How can a small protein cover a greasy helix flanked by charged side chains, while also satisfying the hydrogen bonds of an exposed strand edge? That is the problem posed by this site on a DUF2634 domain-containing protein from Actinomycetes. Nothing here was assayed: all structures and effects on binding are a model's predictions.

Target sequence: MSTRDAREQAAYGHGLLLDDGDLVLEAGRLVEIAGVQNLRQGLELRLATPWASDLLDVRYGLDVRDTFTAALPRPMVKDVLRLSIIRSIASDPRVASVDRVLFDDDPEYLVAHPGVEAARGDVRTALVEITVSPVAPAADVADPTSDPTTGAAATVQVLADVRW

Starting minibinder, 69 residues long: MRLSKEEAKELLKKVAESLKEYFEDDEDVDLEVEIEYDDEDDSAEARFKITRKSGGKFKADATLRLPLQ

Co-folded model of the target and the binder:
């Protein structure tokens, strides 16, 4: 394990690999993940669990407005969902920024994923690709060879299935 | 949905205010909102800056856009 891998494990933690919410076994043993992979999985789990109730709260506040329809247009729903996703991720202290939130019917997403067909406008589900920048691993202050300017974290792609 | 320019601006303001209240319920997150109207493009835009109150720096930007009719 490299020094960079050790710093990433210290900064982002370790855990057990999940596949669709289930523990993964290889040769009868639980598979472990660490560092950036652990952060990515943790964010994906956070977005897969009850943050949908947070979205319902925002939508409920909007639905009490008397002069507008009970449903927002899809582009506006996507903008609200982007904000809800950002709020959820901001709670994780291992994340320094959310750089991009792409829905699978956004033009930028379609350019990046050739062969993907955009969903119909009345579909109320989407795959969302989120690009985050994690906090840089902390320099070890007890190690005089530690360089606090190295170890800028690479971006991490996080996938979420959303419905509304 | 077809809205007049005034209805669209009011909707954008209401949505931005509702989102600000939603974010303020989270003790760790701040939301800064700036609303701008562009009459040339017939659009209204709310820009959001999201920051963390404590526990280190966090940044994200988001936009809520509504066409004006």
């Amino acid at each position: 394990m490299s020094t960079r891998d050790a710093r990433e494990q210290a900064a982002y933690g370790h855990g057990l690999l999940l596949d669709d919410g289930d523990l993964v076994l290889e040769a009868g043993r639980l598979v472990e993940i660490a560092g950036v992979q652990n952060l990515r999985q943790g964010l994906e789990l956070r977005l897969a669990t009850p943050w949908a109730s947070d979205l319902l709260d925002v939508r409920y506040g909007l639905d009490v407005r008397d002069t507008f329809t009970a449903a927002l247009p899809r582009p506006m729903v996507k903008d609200v969902l982007r904000l809800s996703i950002i709020r959820s991720i901001a709670s994780d202290p291992r994340v320094a920024s959310v750089d991009r939130v792409l829905f699978d019917d956004d033009p930028e997403y379609l350019v990046a994923h050739p062969g993907v067909e955009a969903a119909r406008g009345d579909v109320r589900t989407a795959l969302v690709e989120i690009t985050v920048s994690p906090v840089a691993p902390a320099a070890d202050v007890a190690d005089p060879t530690s360089d606090p300017t190295t170890g800028a974290a690479a971006t991490v792609q996080v996938l979420a299935d959303v419905r509304w | 949905m077809r809205l007049s320019k005034e209805e669209a601006k009011e909707l954008l303001k209401k949505v931005a205010e509702s989102l600000k209240e939603y974010f303020e319920d989270d003790e760790d997150v701040d939301l800064e909102v700036e609303i701008e109207y562009d009459d040339e493009d017939d659009s209204a835009e709310a820009r959001f800056k999201i920051t963390r109150k404590s526990g280190g720096k966090f940044k994200a930007d988001a936009t809520l856009r509504l066409p004006l009719q």

The binder lays its first helix and its sheet against the target helix bearing Met76, Leu83, Ile86 and Arg87, while its third strand pairs with the target's backbone at Ala96 and Val98. Each candidate is made from the running best, initially the starting design, and substitutions carry forward only when the candidate improves on it.

Does the S18A variant still hold onto the target as well as before? Yes, just as well, the model predicts. In the binder's first helix, Ser18 grazes target Val58, Gly61, Leu62 and Arg65, whereas alanine settles against Leu62. The hydroxyl seems dispensable, but removing it brings no clear gain.

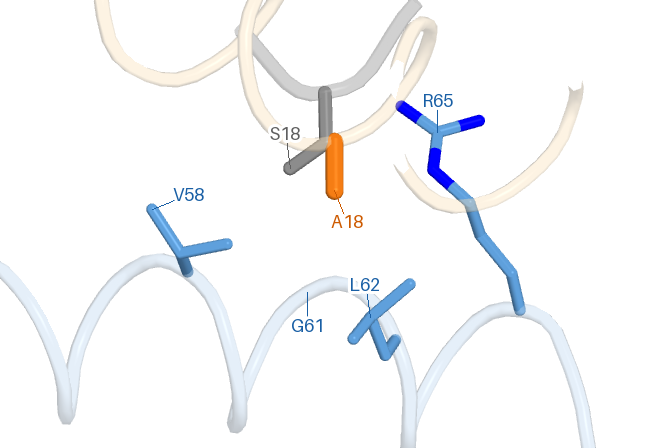
S18A beside target Val58, Gly61, Leu62 and Arg65, with the old side chain gray, the new one orange and target residues blue. The close-ups each come from a single predicted structure, whose polar contacts are dashed; the text counts only contacts that most of the models share.

Is K14E tolerated without loss of affinity? Yes, predicted affinity is about unchanged. The lysine on this helix skims target Leu62 and Arg65, and glutamate skims Gly61, Val64 and Arg65, with some packing rearranged elsewhere. An acid near arginine might seem attractive, but the contact is probably too glancing to matter.

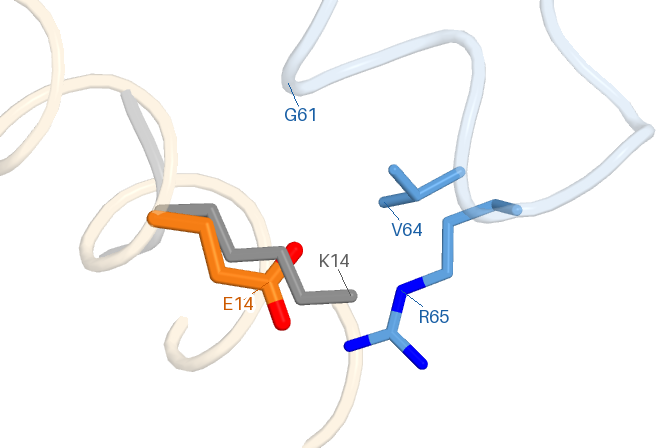
K14E near target Gly61, Val64 and Arg65, with the old binder laid onto the new pose.

Suppose someone swapped in F58Y, R65L and L66F. Would that be an upgrade for binding? No, a large predicted downgrade. Along the binder's third strand, Phe58 nestles among target Ile86, Ala90 and Val95 through Val98, Arg65 bonds through its backbone to target Asp79, and Leu66 touches target Met76. The candidate cannot be placed reliably. Burying tyrosine's hydroxyl may be costly, though its effect is not isolated.

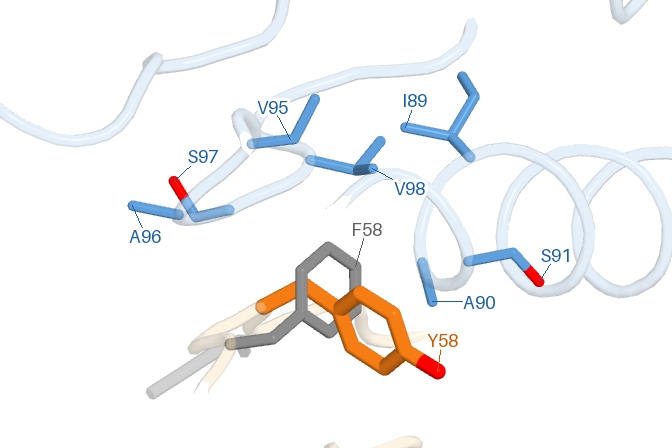
F58Y laid onto the earlier pose, near target Ala90 and Val95 through Val98.

Does I50A weaken or strengthen the binder's grip? It greatly weakens the predicted grip. Binder Ile50, on the second strand, rests against target Ile86, which alanine scarcely reaches. The shorter side chain probably leaves a gap in the hydrophobic interface.

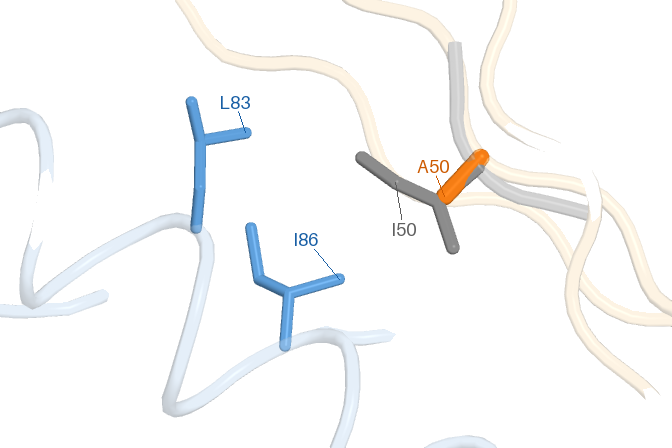
I50A beside target Leu83 and Ile86.

How does the candidate with E7G, F23L and A62G compare with the running best in affinity? It is predicted to fall far short. Originally, the binder's helical Glu7 brushes target Phe68, Phe23 meets target Leu83 and Arg87, and strand residue Ala62 also meets Leu83. No dependable arrangement emerges afterward. The flexible glycines could loosen the fold, and leucine offers less surface than a ring.

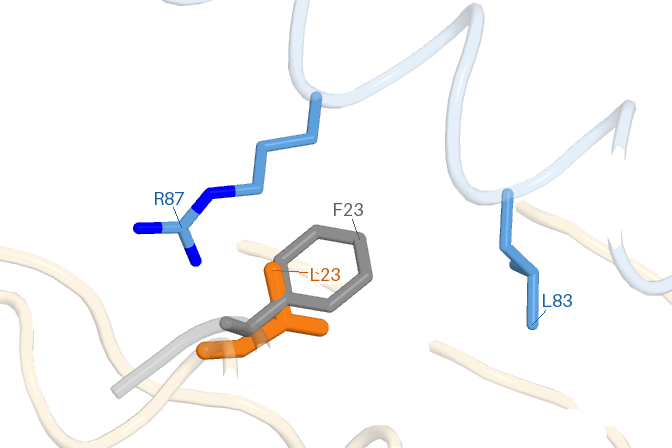
F23L beside target Leu83 and Arg87.

Does the F58W variant hold on as well as before? No, it is predicted to hold on far less well. Binder Phe58 fits between the target's helix, at Ile86 and Ala90, and its strand edge. With tryptophan, the model finds no convincing complex, suggesting that this pocket cannot accommodate the larger double ring.

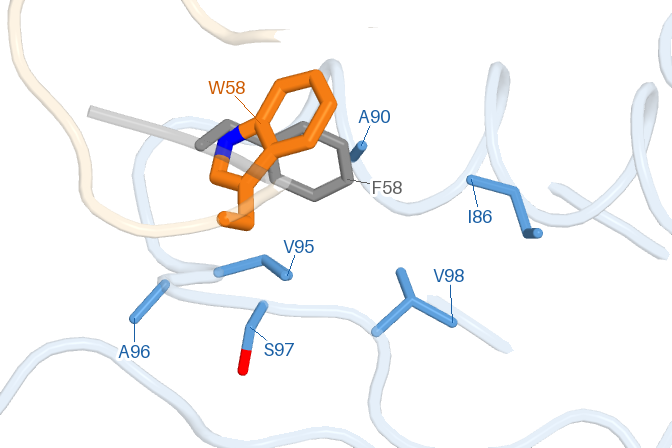
F58W among target Ile86, Ala90 and Val95 through Val98.

Are Y22I, F58I and K59E tolerated together without loss of affinity? No, much predicted affinity is lost. The binder's helical Tyr22 hydrogen-bonds to target Arg87, Phe58 fills the pocket, and Lys59 pairs its backbone with target Ala96 and Val98. Removing both rings and reversing a charge leaves the new contacts uncertain, and any of these changes could be responsible.

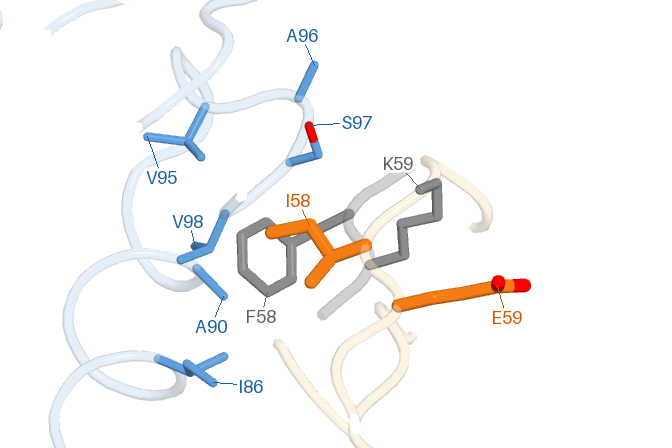
F58I and K59E near target Ile86, Ala90 and Val95 through Val98.

Suppose K14D, V15Y and F48V were swapped in. Would binding be upgraded? No, the model expects a severe downgrade. Binder Lys14 is peripheral, but Val15 lies against target Leu62 and Met76, and Phe48, on the second strand, against target Leu83. The candidate has no trustworthy placement. Tyrosine may crowd one spot while valine hollows out another.

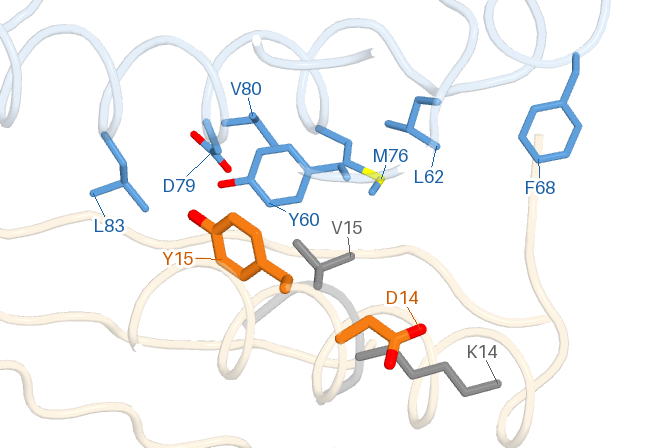
V15Y and K14D with target residues including Leu62, Met76 and Leu83.

Does L11F weaken or strengthen the grip? Neither, the computed grip is essentially unchanged. Both side chains reach from the binder's helix to target Phe68 and Met76, although binder Tyr22 now loses target Val58. This patch apparently accepts either an aliphatic or an aromatic partner.

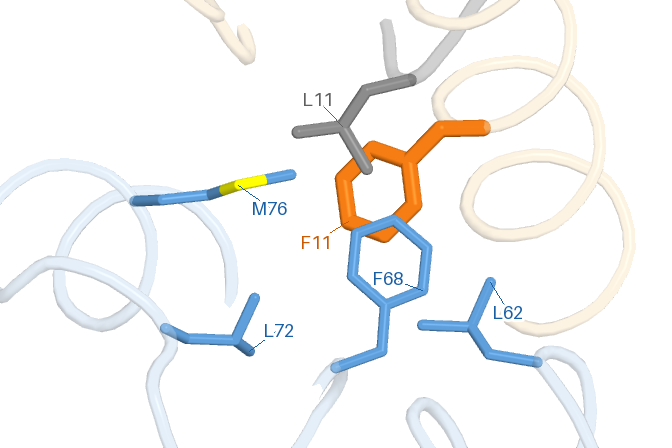
L11F among target Leu62, Phe68, Leu72 and Met76.

How does the L64R variant compare with the running best? Its predicted affinity falls far short. Binder Leu64, on the third strand, lies against target Met76 and Asp79. Arginine might in principle pair with that aspartate, yet no credible complex results. The cost of putting a charge into a largely nonpolar contact is a plausible reason.

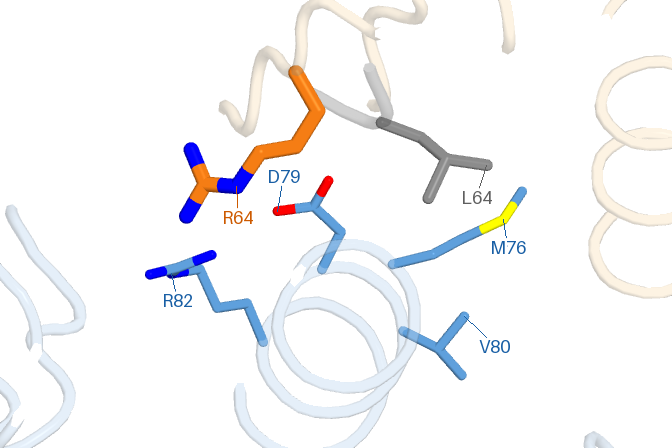
L64R laid onto the earlier pose, near target Met76, Asp79, Val80 and Arg82.

With L11F, F48W and A60I, does the binder still hold on as well? No, far less well in the model. Binder Phe48 and Ala60 face target Leu83 and Ile86 respectively, and where their replacements would sit is unresolved. Since L11F alone is neutral, suspicion falls on the added bulk in the sheet.

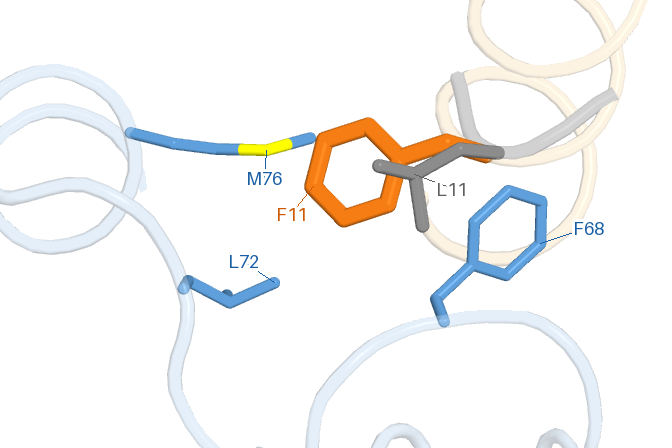
L11F laid onto the earlier pose, near target Phe68, Leu72 and Met76.

Are L3V, E7L and F48N tolerated without loss of affinity? No, predicted affinity drops sharply. The binder's loop residue Leu3 has no lasting target contact and Glu7 only a faint one, while Phe48 covers target Leu83. The new complex is too uncertain to read, but polar asparagine in that greasy position is the likeliest culprit.

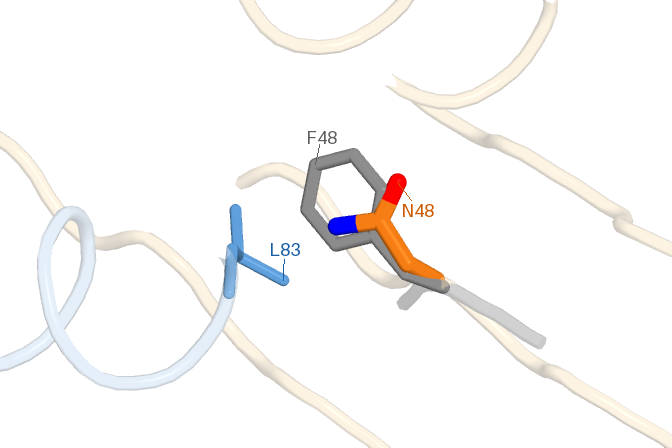
F48N beside target Leu83.

Suppose someone swapped in F23W. Would that be an upgrade? Yes, a predicted upgrade. Tryptophan, late in the binder's first helix, keeps the contacts with target Leu83 and Arg87, and its broader ring may cover them better. Packing also changes elsewhere, with binder Leu11 trading target Met76 for Leu62 and binder Tyr22 trading target Val58 for Asp57, so the benefit need not be local. This candidate becomes the running best.

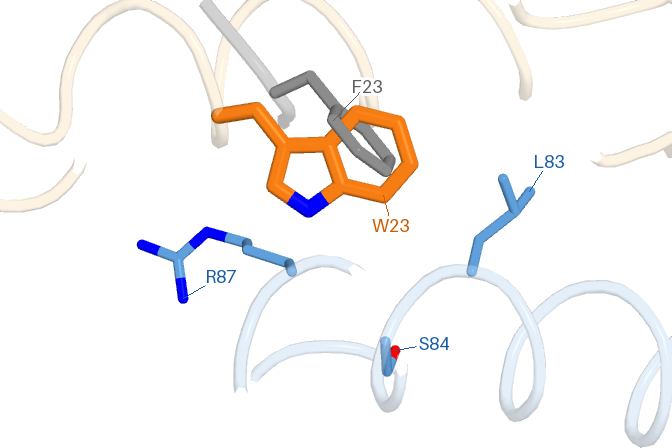
F23W beside target Leu83, Ser84 and Arg87.

Does S54G weaken or strengthen the grip? It weakens it, by the model's estimate. Neither residue in this binder loop steadily touches the target, so the effect appears indirect. Binder Asp28 gains a hydrogen bond to target Ser91, but binder Lys59 loses its backbone bond to target Val98. A more flexible loop may fray the neighboring strand pairing.

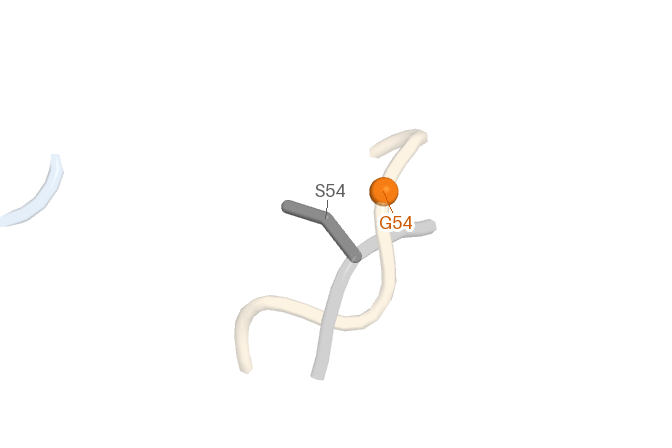
S54G in the binder, with no target residue close enough to draw.

How does the candidate with Y22F, F58L and K59M compare with the running best? It falls far short in predicted affinity. The binder shifts: its Leu58 no longer engages the pocket, and its Met59 only grazes the target where lysine had paired backbones. Binder Phe22 keeps target Arg87 and finds target Arg59 and Tyr60, apparently too little to offset the loosened strand.

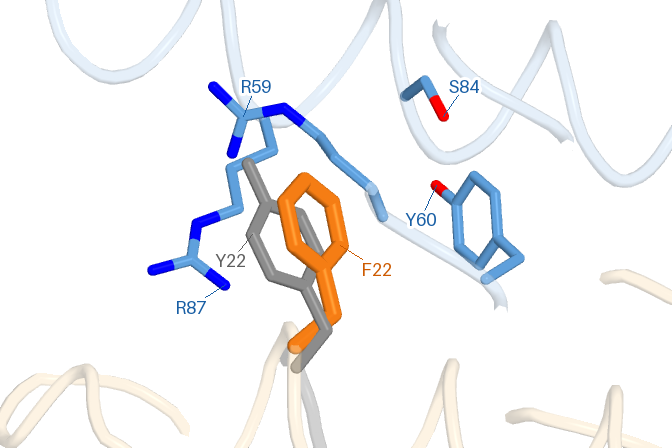
Y22F near target Arg59, Tyr60, Ser84 and Arg87, with the old binder laid onto the new pose.

Does the K59Y variant still hold on as well as before? No, its modelled hold is much weaker. Binder Lys59 leans on target Ser97 and bonds to Ala96 and Val98, whereas the tyrosine variant cannot be positioned with confidence. Tyrosine could make the same backbone bonds, so the contacts do not explain the loss.

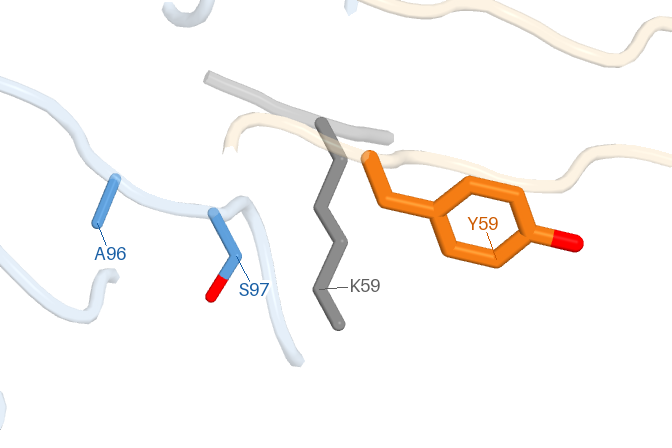
K59Y beside target Ala96 and Ser97.

Is W23D tolerated without loss of affinity? No, predicted affinity is lost. Binder Trp23 covers target Leu83 and Arg87, while aspartate merely brushes Arg87. The binder shifts and loses its backbone bond to target Ala96. Opposite charge seems a poor replacement here for a ring lying against leucine and arginine.

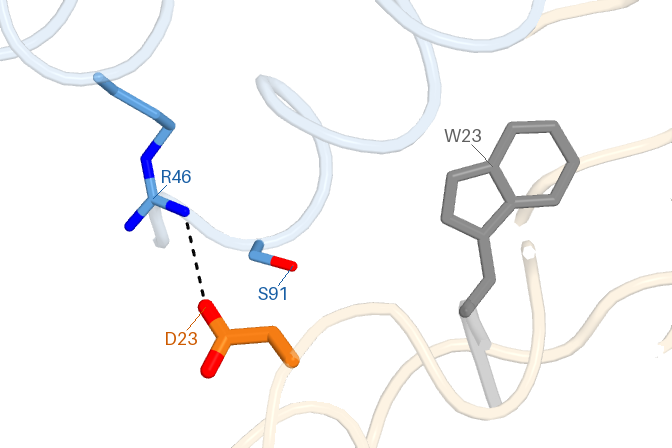
W23D with target Arg46 and Ser91, the old binder laid onto the new pose.

Suppose W23F, K59R and L64M were swapped in. Would that be an upgrade? Yes, the model predicts an upgrade. The restored binder Phe23 meets target Leu83 and Arg87, binder Arg59 preserves the strand pairing, and binder Met64 takes over leucine's contacts with target Met76 and Asp79. Binder Met1, Leu11 and Leu19 regain target Pro73, Met76 and Leu83 respectively, although binder Arg65 loses its bond to Asp79. Flexible methionine may let the surfaces settle together, but no substitution can be credited alone. All three carry forward.

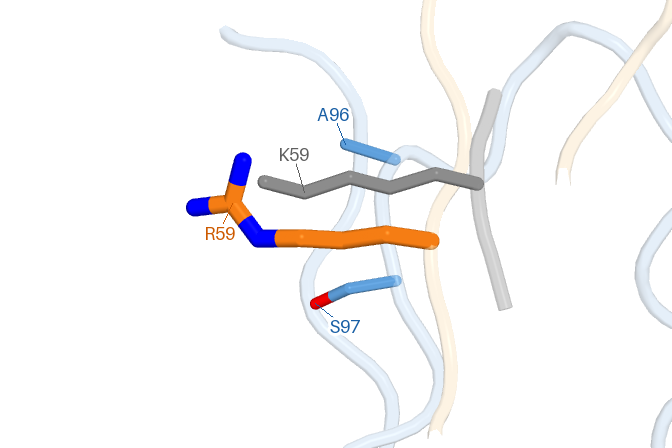
K59R beside target Ala96 and Ser97.

That candidate is the best overall. It differs from the start only by K59R and L64M, and is predicted to bind far better than the starting design.

Final sequence: MRLSKEEAKELLKKVAESLKEYFEDDEDVDLEVEIEYDDEDDSAEARFKITRKSGGKFRADATMRLPLQ

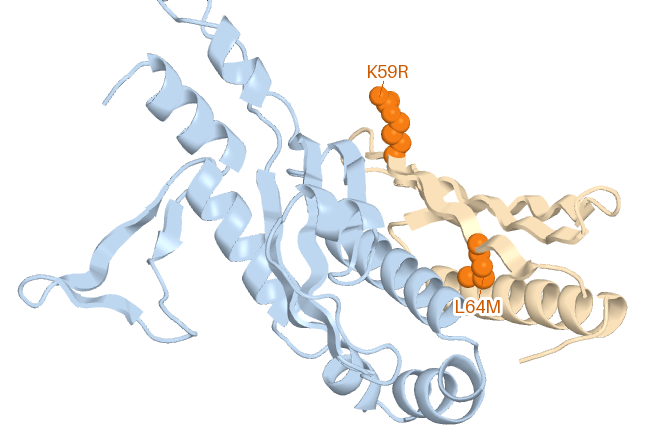
The final complex, with the target pale blue, the binder pale orange and the side chains that differ from the start as orange spheres.

The predictions favor a closely fitted hydrophobic face next to an intact strand pairing. On the binder, that means phenylalanine at 58 for the pocket, isoleucine at 50 to reach target Ile86, and an aromatic ring at 23 against target Leu83 and Arg87. Position 59 does best with lysine or arginine, and position 64 with leucine or methionine, with arginine and methionine the preferred pair. Keeping binder Tyr22, Phe48 and the small Ala60 and Ala62 also looks prudent, though that evidence comes only from combined substitutions. Binder positions 11, 14 and 18 allow some latitude.

The predictions disfavor tryptophan at binder position 58, a shortened side chain at 50, tyrosine at 59, arginine at 64 and glycine at loop position 54, as well as aspartate at 23. Where a binder side chain already makes nonpolar contact, they favor preserving that fit over reaching for a nearby target charge.